Binder design against a bacterial phosphomevalonate dehydratase small subunit-like domain

A tryptophan on a hydrophobic helix was the most distinctive residue of this site on a bacterial protein containing a phosphomevalonate dehydratase small subunit-like domain. All structures here were modelled, and every effect on binding came from calculation, not experiment.

Target: MPGDLNGEAVVTRTGFNTLASFYKALLSGSKRAVCSDQDNAELFGKDLKDKIICLPMSLGSTSAGATWDRVAHRGIAPKALLFSRTIDSLTAAGLIIACFWAGKRVVAVDRLGQRFLDEVRDGDSISIREDGTVLLERVTKAKPRRPASKRTPTRRQT

Starting 90-residue minibinder: NGYAEPIINEKGKEVILFRSSRPRNFIYKPSDEILELAKKEMKKYRAENGLSEEGEDVDLFELTPDERIVFLIFVAKAYQEVEEEEEANQ

The predicted pose of the binder on its target:
Amino acid sequence: MPGDLNGEAVVTRTGFNTLASFYKALLSGSKRAVCSDQDNAELFGKDLKDKIICLPMSLGSTSAGATWDRVAHRGIAPKALLFSRTIDSLTAAGLIIACFWAGKRVVAVDRLGQRFLDEVRDGDSISIREDGTVLLERVTKAKPRRPASKRTPTRRQT
Amino acid sequence: NGYAEPIINEKGKEVILFRSSRPRNFIYKPSDEILELAKKEMKKYRAENGLSEEGEDVDLFELTPDERIVFLIFVAKAYQEVEEEEEANQ
Repeated sequence: MPGDLNGEAVVTRTGFNTLASFYKALLSGSKRAVCSDQDNAELFGKDLKDKIICLPMSLGSTSAGATWDRVAHRGIAPKALLFSRTIDSLTAAGLIIACFWAGKRVVAVDRLGQRFLDEVRDGDSISIREDGTVLLERVTKAKPRRPASKRTPTRRQT
Repeated sequence: NGYAEPIINEKGKEVILFRSSRPRNFIYKPSDEILELAKKEMKKYRAENGLSEEGEDVDLFELTPDERIVFLIFVAKAYQEVEEEEEANQ
């Protein structure tokens, strides 16, 4: 991957089911990749296209591997997958095949460790350098509806 | 495993740097070695199953849907072999 890659994090801590997550987008021909995995409360309903998906692991199956090629051909792939654990061989094969057949590179970095997954939150800004270094910038603004007197103090005034 | 370090980036912002415990090539780019290993297995598979003549080269863009699944499996096997070899050589 030449140069740095930047994107917005979407996080699951319970695992990623590739086919279930992309099923509805693929079936409908959508230009978005709204996650259709109803069993994943963390990702369900979020658009995965061009996101950086942060995950512990994905399900390793031939259908999951084949799904990456389909997702890449449809132009709805995420930018990257950042695994705390080791990527399974069928997912890796799917990403290789998507790059080869669809011409779409989905960057993957694995074995980032549990601390990565503990620190990252939805909406965080992530940069991935050409050497695989991952830089996590916490987005400071969720817009809570709580009154200001109940807000946690911001820690970014320094 | 993995490595984590809070730093200040070149723009003065606090970021956390993470590095994979995998030493190299963990970013998925098409590896010529992996693809060549998988193509070798695919060529053998096609000849053994009457899908090509013996010794005939394989055109990966002309595979049938069923053949694409078989090729995916060969790519996964090749990926794992290269991974195991790299770990053994550390």

The binder surrounded that tryptophan, target W101, with L60, F61, L63, R68 and F71. Its second helix lay along target S89 to I97, while its I16 and F18 paired with the target strand at L136 and V134. Each round mutated the incumbent, the best design so far. Mutated residues always belong to the binder, and the residues they contact to the target.

Round 1 tried P6->N/N25->P/F71->L. Only F71 had a steady contact, with W101. Predicted binding was unchanged, and the starting design remained the incumbent. N6 hydrogen-bonded to R115, P25 met G132, and L71 still reached W101, suggesting that this contact did not require a ring.

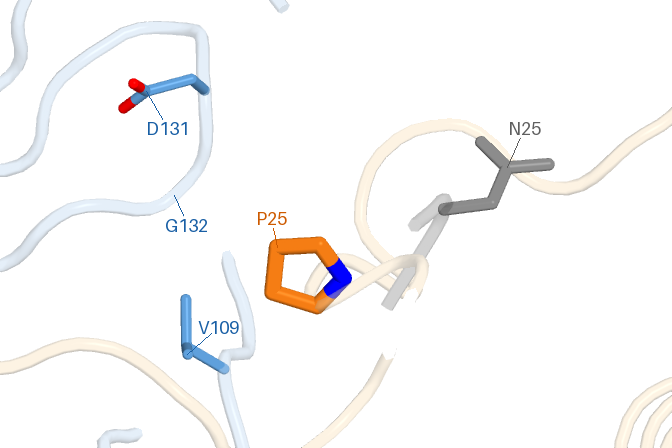
N25->P near target V109, D131 and G132, with the old side chain gray, the new one orange and target residues blue, as in all close-ups. Dashes in these pictures mark polar contacts in a single prediction; the text counts only contacts that most of the models share.

Round 2 made E14->N/R19->S/Y79->V. E14 had grazed E137, R19 had formed a salt bridge with D131 and a hydrogen bond with T133, and Y79 had rested on S89 and A92. Predicted binding was weaker. N14 stayed marginal and V79 kept both partners, but S19 lost both polar bonds, a plausible cost alongside the smaller side chain at 79.

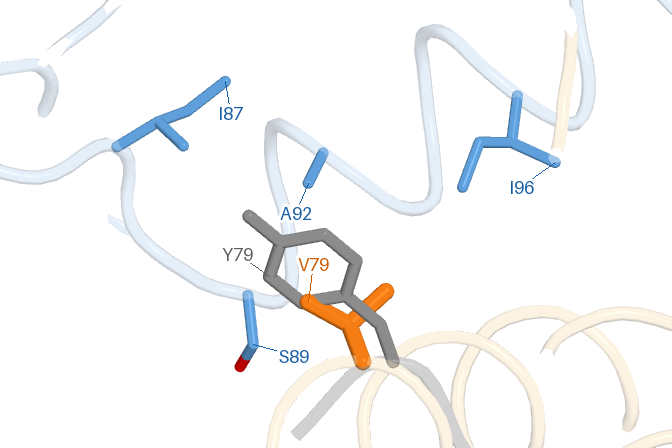
Y79->V beside target I87, S89, A92 and I96.

In round 3, F26->L/L35->I altered a ring that skimmed A108 to D110 and a leucine lying against I96. The pair was predicted to be tolerated, and the incumbent stayed. L26 remained peripheral and I35 met F100 instead, perhaps trading one hydrophobic contact for an equivalent.

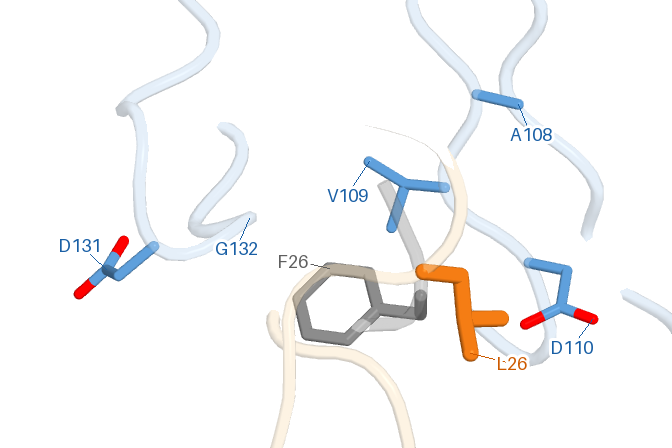
F26->L near target A108, V109, D110, D131 and G132.

Round 4 introduced N1->D/I34->F. N1 had brushed R111 to G113, and I34 had touched I96. There was no predicted gain or loss, so neither was kept. D1 hardly engaged the target, and F34 simply preserved the I96 contact.

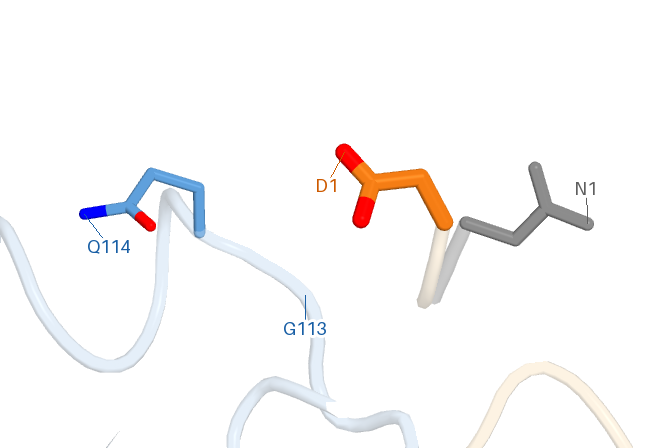
N1->D near target G113 and Q114.

Round 5 tested F61->M/L72->W. F61 had covered F100 and W101, while L72 sat among T62, G65, A93 and I97. The combination was computed to be unfavorable. M61 lost F100. W72 added S63 and L90, hydrogen-bonding to the latter's backbone, but binder I34, L35 and I73 lost contacts. The bulky indole may have wedged the helices apart.

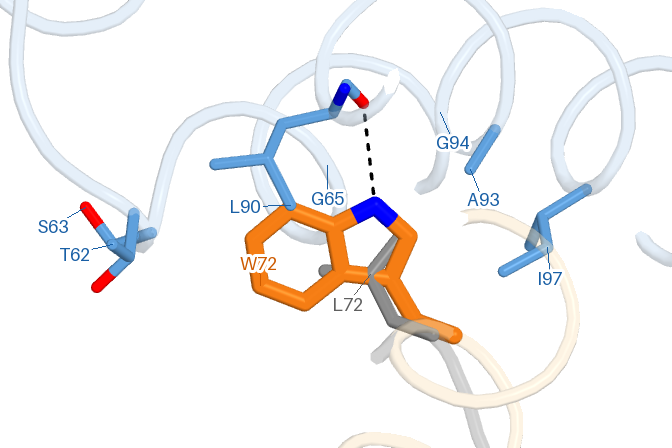
L72->W among target T62, G65, L90, A93 and I97.

Round 6 combined L17->E/P30->A/L72->V. L17 had lain on T133 and L135, P30 had grazed I96 and R105, and L72 held the spot just described. Predicted binding was stronger, and this design became the incumbent. E17 kept both partners, A30 had no steady contact, and V72 touched only I97. Elsewhere, binder E14 gained a backbone hydrogen bond with R138, and binder R24 one to the backbone of G3. A smaller residue at 72 may have let the binder settle, though no mutation was isolated.

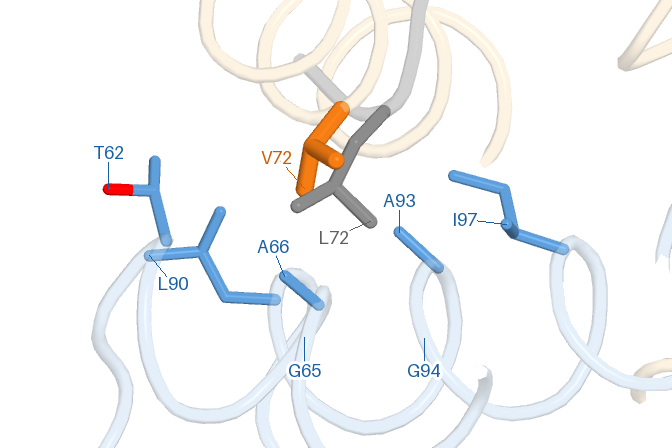
L72->V among target T62, G65, A93 and I97.

Round 7 made F18->H/L60->E/F71->Y. F18 had nestled among R115, F116, E119 and L136, with L60 on F100 and F71 on W101. A large predicted loss followed. H18 kept its backbone bond to V134 but lost R115 and L136, whereas E60 and Y71 retained their partners. A smaller, polar ring probably suited that pocket poorly, and charge beside F100 may have added to the cost.

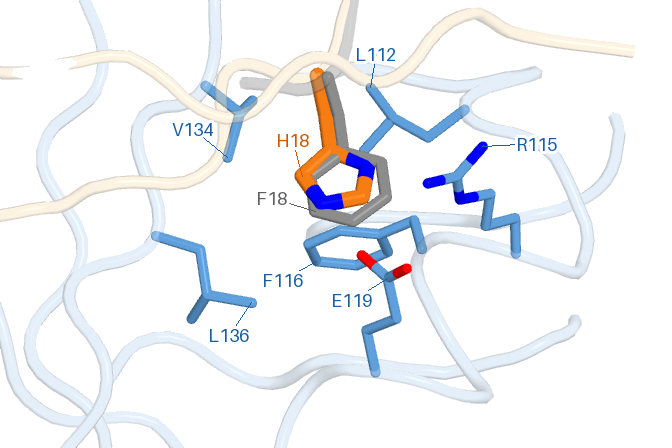
F18->H among target R115, F116, E119, V134 and L136.

In round 8, L60->Q/E87->H replaced the leucine on F100 and a glutamate salt-bridged to R111. Predicted binding held level, and the incumbent stood. Q60 hydrogen-bonded to W101, H87 made no steady contact, and binder F61 slipped off F100 and W101. The salt bridge appeared dispensable, unless the new bond compensated.

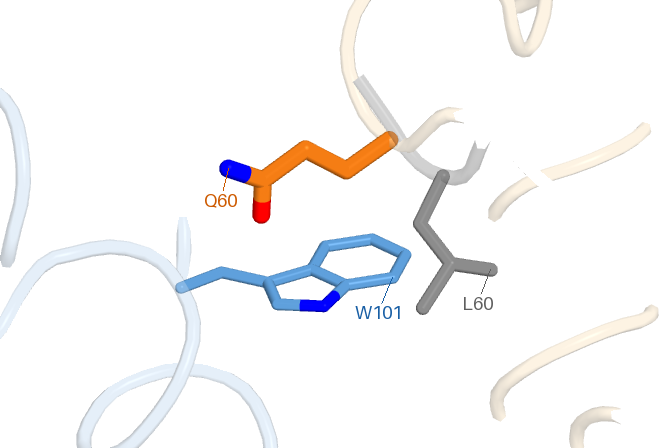
L60->Q beside target W101.

Round 9 tried E14->K/R22->S/R68->N. E14 had shared a backbone bond with R138, R22 had paired with D110 despite the like charge of R111, and R68 had leaned on W101. The set was predicted to be damaging. N68 still touched W101, but K14 lost the backbone bond and S22 the salt bridge, either of which could explain the decline.

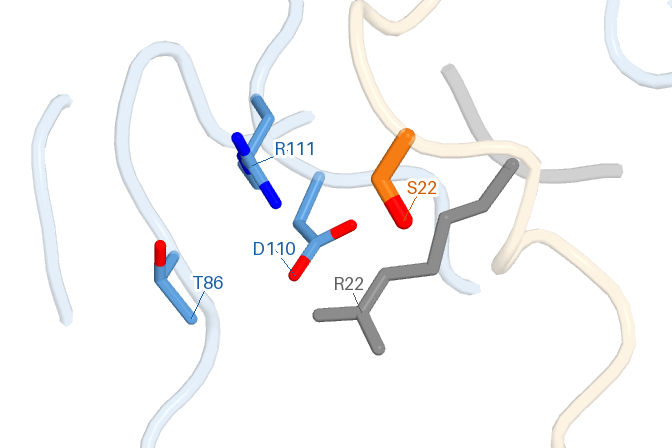
R22->S near target T86, D110 and R111.

Round 10 returned to the residues facing F100 and R111 with L60->V/E87->D. Both were predicted to be tolerated together, without displacing the incumbent. V60 touched F100 and W101, and D87 kept the salt bridge, so shorter side chains of the same character seemed sufficient.

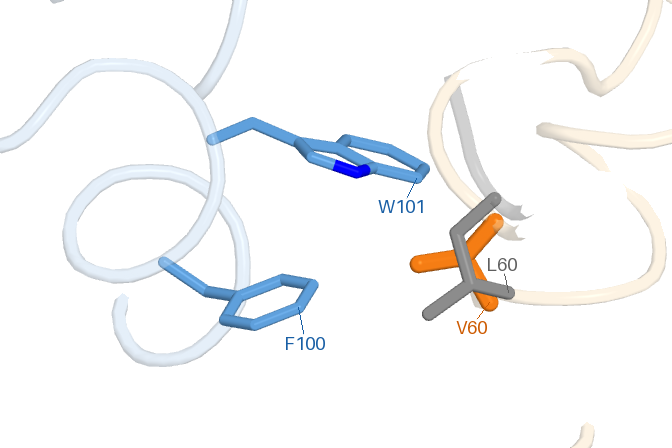
L60->V against target F100 and W101.

Round 11 brought F26->D/Q80->E. In the incumbent, F26 rested on I87 and D110, and Q80 on S89. The result was a predicted gain, and both mutations were carried forward. E80 added a hydrogen bond to S89, whose hydroxyl is a natural partner for a carboxylate. D26 had no steady contact, while binder I27 gained I87 and A108, possibly because removing the ring made room.

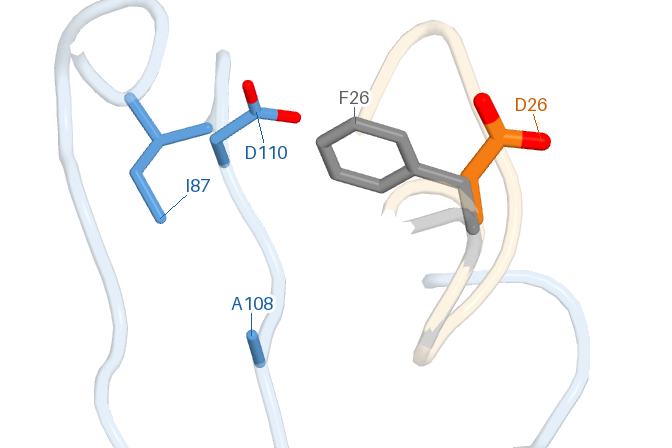
F26->D near target I87, A108 and D110.

Round 12 tested S20->I/N25->F. S20 had hydrogen-bonded to the backbones of D110 and G132, and N25 by now bonded to the backbone of A108 and touched V107. Predicted binding weakened. I20 met only L112, F25 had no steady partner, and binder R22 lost its salt bridge. Bulky nonpolar groups probably disrupted a loop anchored by hydrogen bonds.

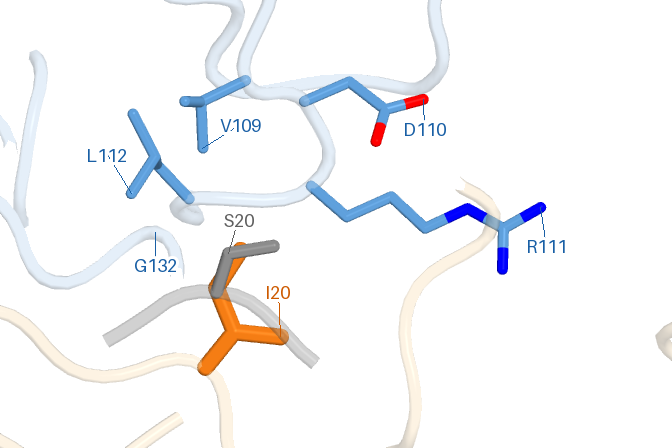
S20->I near target D110, R111, L112 and G132.

Round 13 made Y3->D/P23->R/L35->A. Y3 had lain against R115 and E119, P23 against D131, and L35 against I96 and F100. This was computed to be highly unfavorable. None of the replacements held a steady contact. Losing packing at three separate places was the likely cause, with the shares unknown.

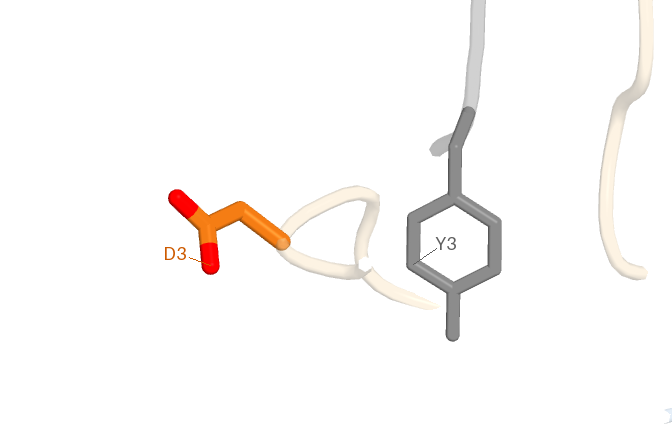
Y3->D, with no target residue close enough to be drawn.

In round 14, K13->R/Y28->K/Y79->N changed a lysine spanning E137 to V139 and two tyrosines. Y28 had covered L95, I96 and R105 and bonded to the backbone of V106, while Y79 sat on S89 and A92. Predicted binding was much weaker. The binder shifted, K28 lost every steady contact, and N79 left A92. A salt bridge from R13 to E137 and a hydrogen bond from N79 to S89 apparently could not replace the aromatic packing.

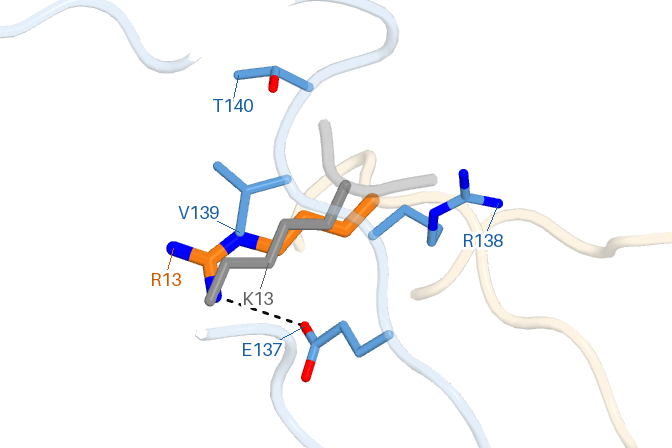
K13->R beside target E137, R138, V139 and T140.

Round 15 paired F18->I/R22->A, at the pocket beside F116 and the salt bridge to D110. A predicted loss resulted. The binder moved, with I18 keeping most of the pocket but losing R115, and A22 only grazing R111. As with histidine, position 18 may have lacked the reach of phenylalanine, although the missing salt bridge could also account for it.

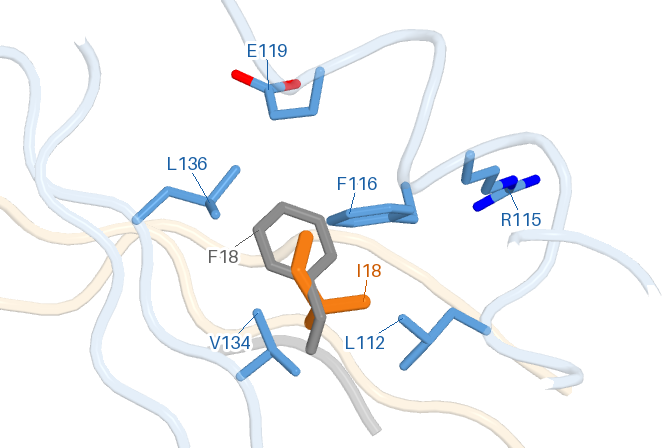
F18->I among target R115, F116, E119, V134 and L136.

Round 16 tried S20->Y/V72->S. S20 had bonded to D110 and G132, and V72 had touched G65 and I97. The pair was predicted to be damaging. Y20 took up F116, L136 and a backbone bond to V134, the usual partners of binder F18, hinting at a displaced strand. S72 only skimmed A93 and I97, and was probably too small and polar for them.

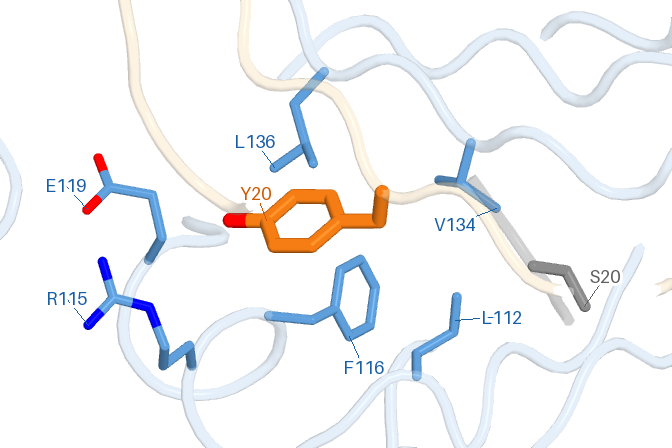
S20->Y near target R115, F116, E119, V134 and L136.

Round 17 introduced L60->A/F61->L/E83->R. Both L60 and F61 had contacted F100 and W101, while E83 was barely within reach of R111. Binding was predicted to be weaker. A60 kept only W101, L61 and R83 had no steady contacts, and binder R68 left W101. Thinner cover over the two aromatic residues was the likely cost.

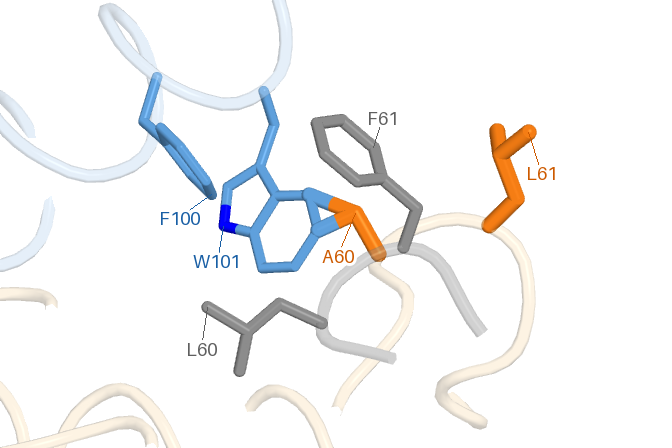
L60->A/F61->L beside target F100 and W101.

Round 18 made R22->K/I27->L/L63->M. R22 had paired with D110, I27 had fitted among I87, A92, L95 and A108, and L63 had touched W101. The set was computed to be unfavorable. M63 kept its contact, but L27 exchanged I87 and A108 for I96. K22 lost the salt bridge yet stayed near R111, suggesting that positive charge alone was not enough.

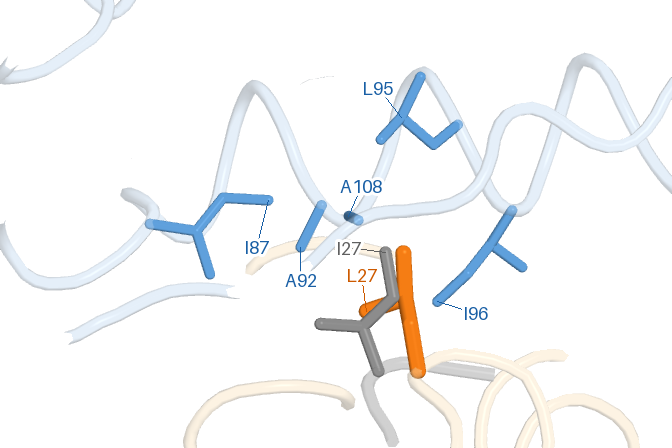
I27->L among target I87, A92, L95, I96 and A108.

The best design overall was that of round 11, carrying L17->E/P30->A/F26->D/L72->V/Q80->E. It had a confidently modelled interface and stronger predicted binding than the start.

Final sequence: NGYAEPIINEKGKEVIEFRSSRPRNDIYKASDEILELAKKEMKKYRAENGLSEEGEDVDLFELTPDERIVFVIFVAKAYEEVEEEEEANQ

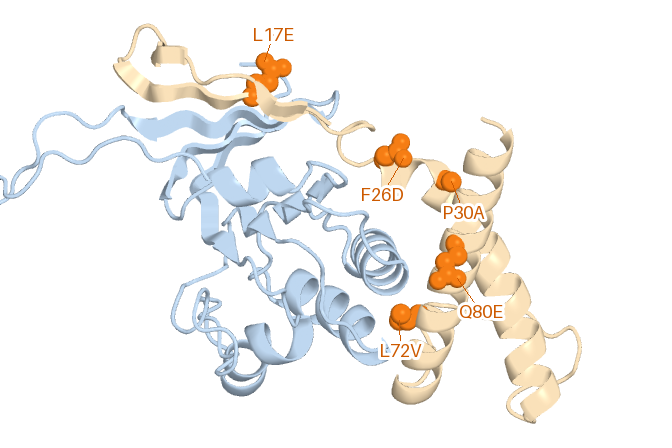
The final complex, with the target pale blue, the binder pale orange and side chains that differ from the start as orange spheres.

Because mutations always came in groups, preferences at single positions remain inferences. Along the target strand from V134 to R138, the predictions favored backbone pairing, with binder F18 filling the pocket beside F116. In the following loop they favored a small hydrogen-bonding S20 and an arginine at 22 for target D110. On the target's hydrophobic helix they favored binder I27, Y28, L35 and Y79, with F61 near W101, a compact nonpolar residue at 72, and E80 facing S89. Binder positions 26 and 87 were permissive, and 60 accepted valine or glutamine. The changes to avoid, all seen in predicted losses, were bulk at 20, tryptophan or serine at 72, replacement of F18 or R22, and small or polar substitutes for Y3, Y28, L35 and Y79.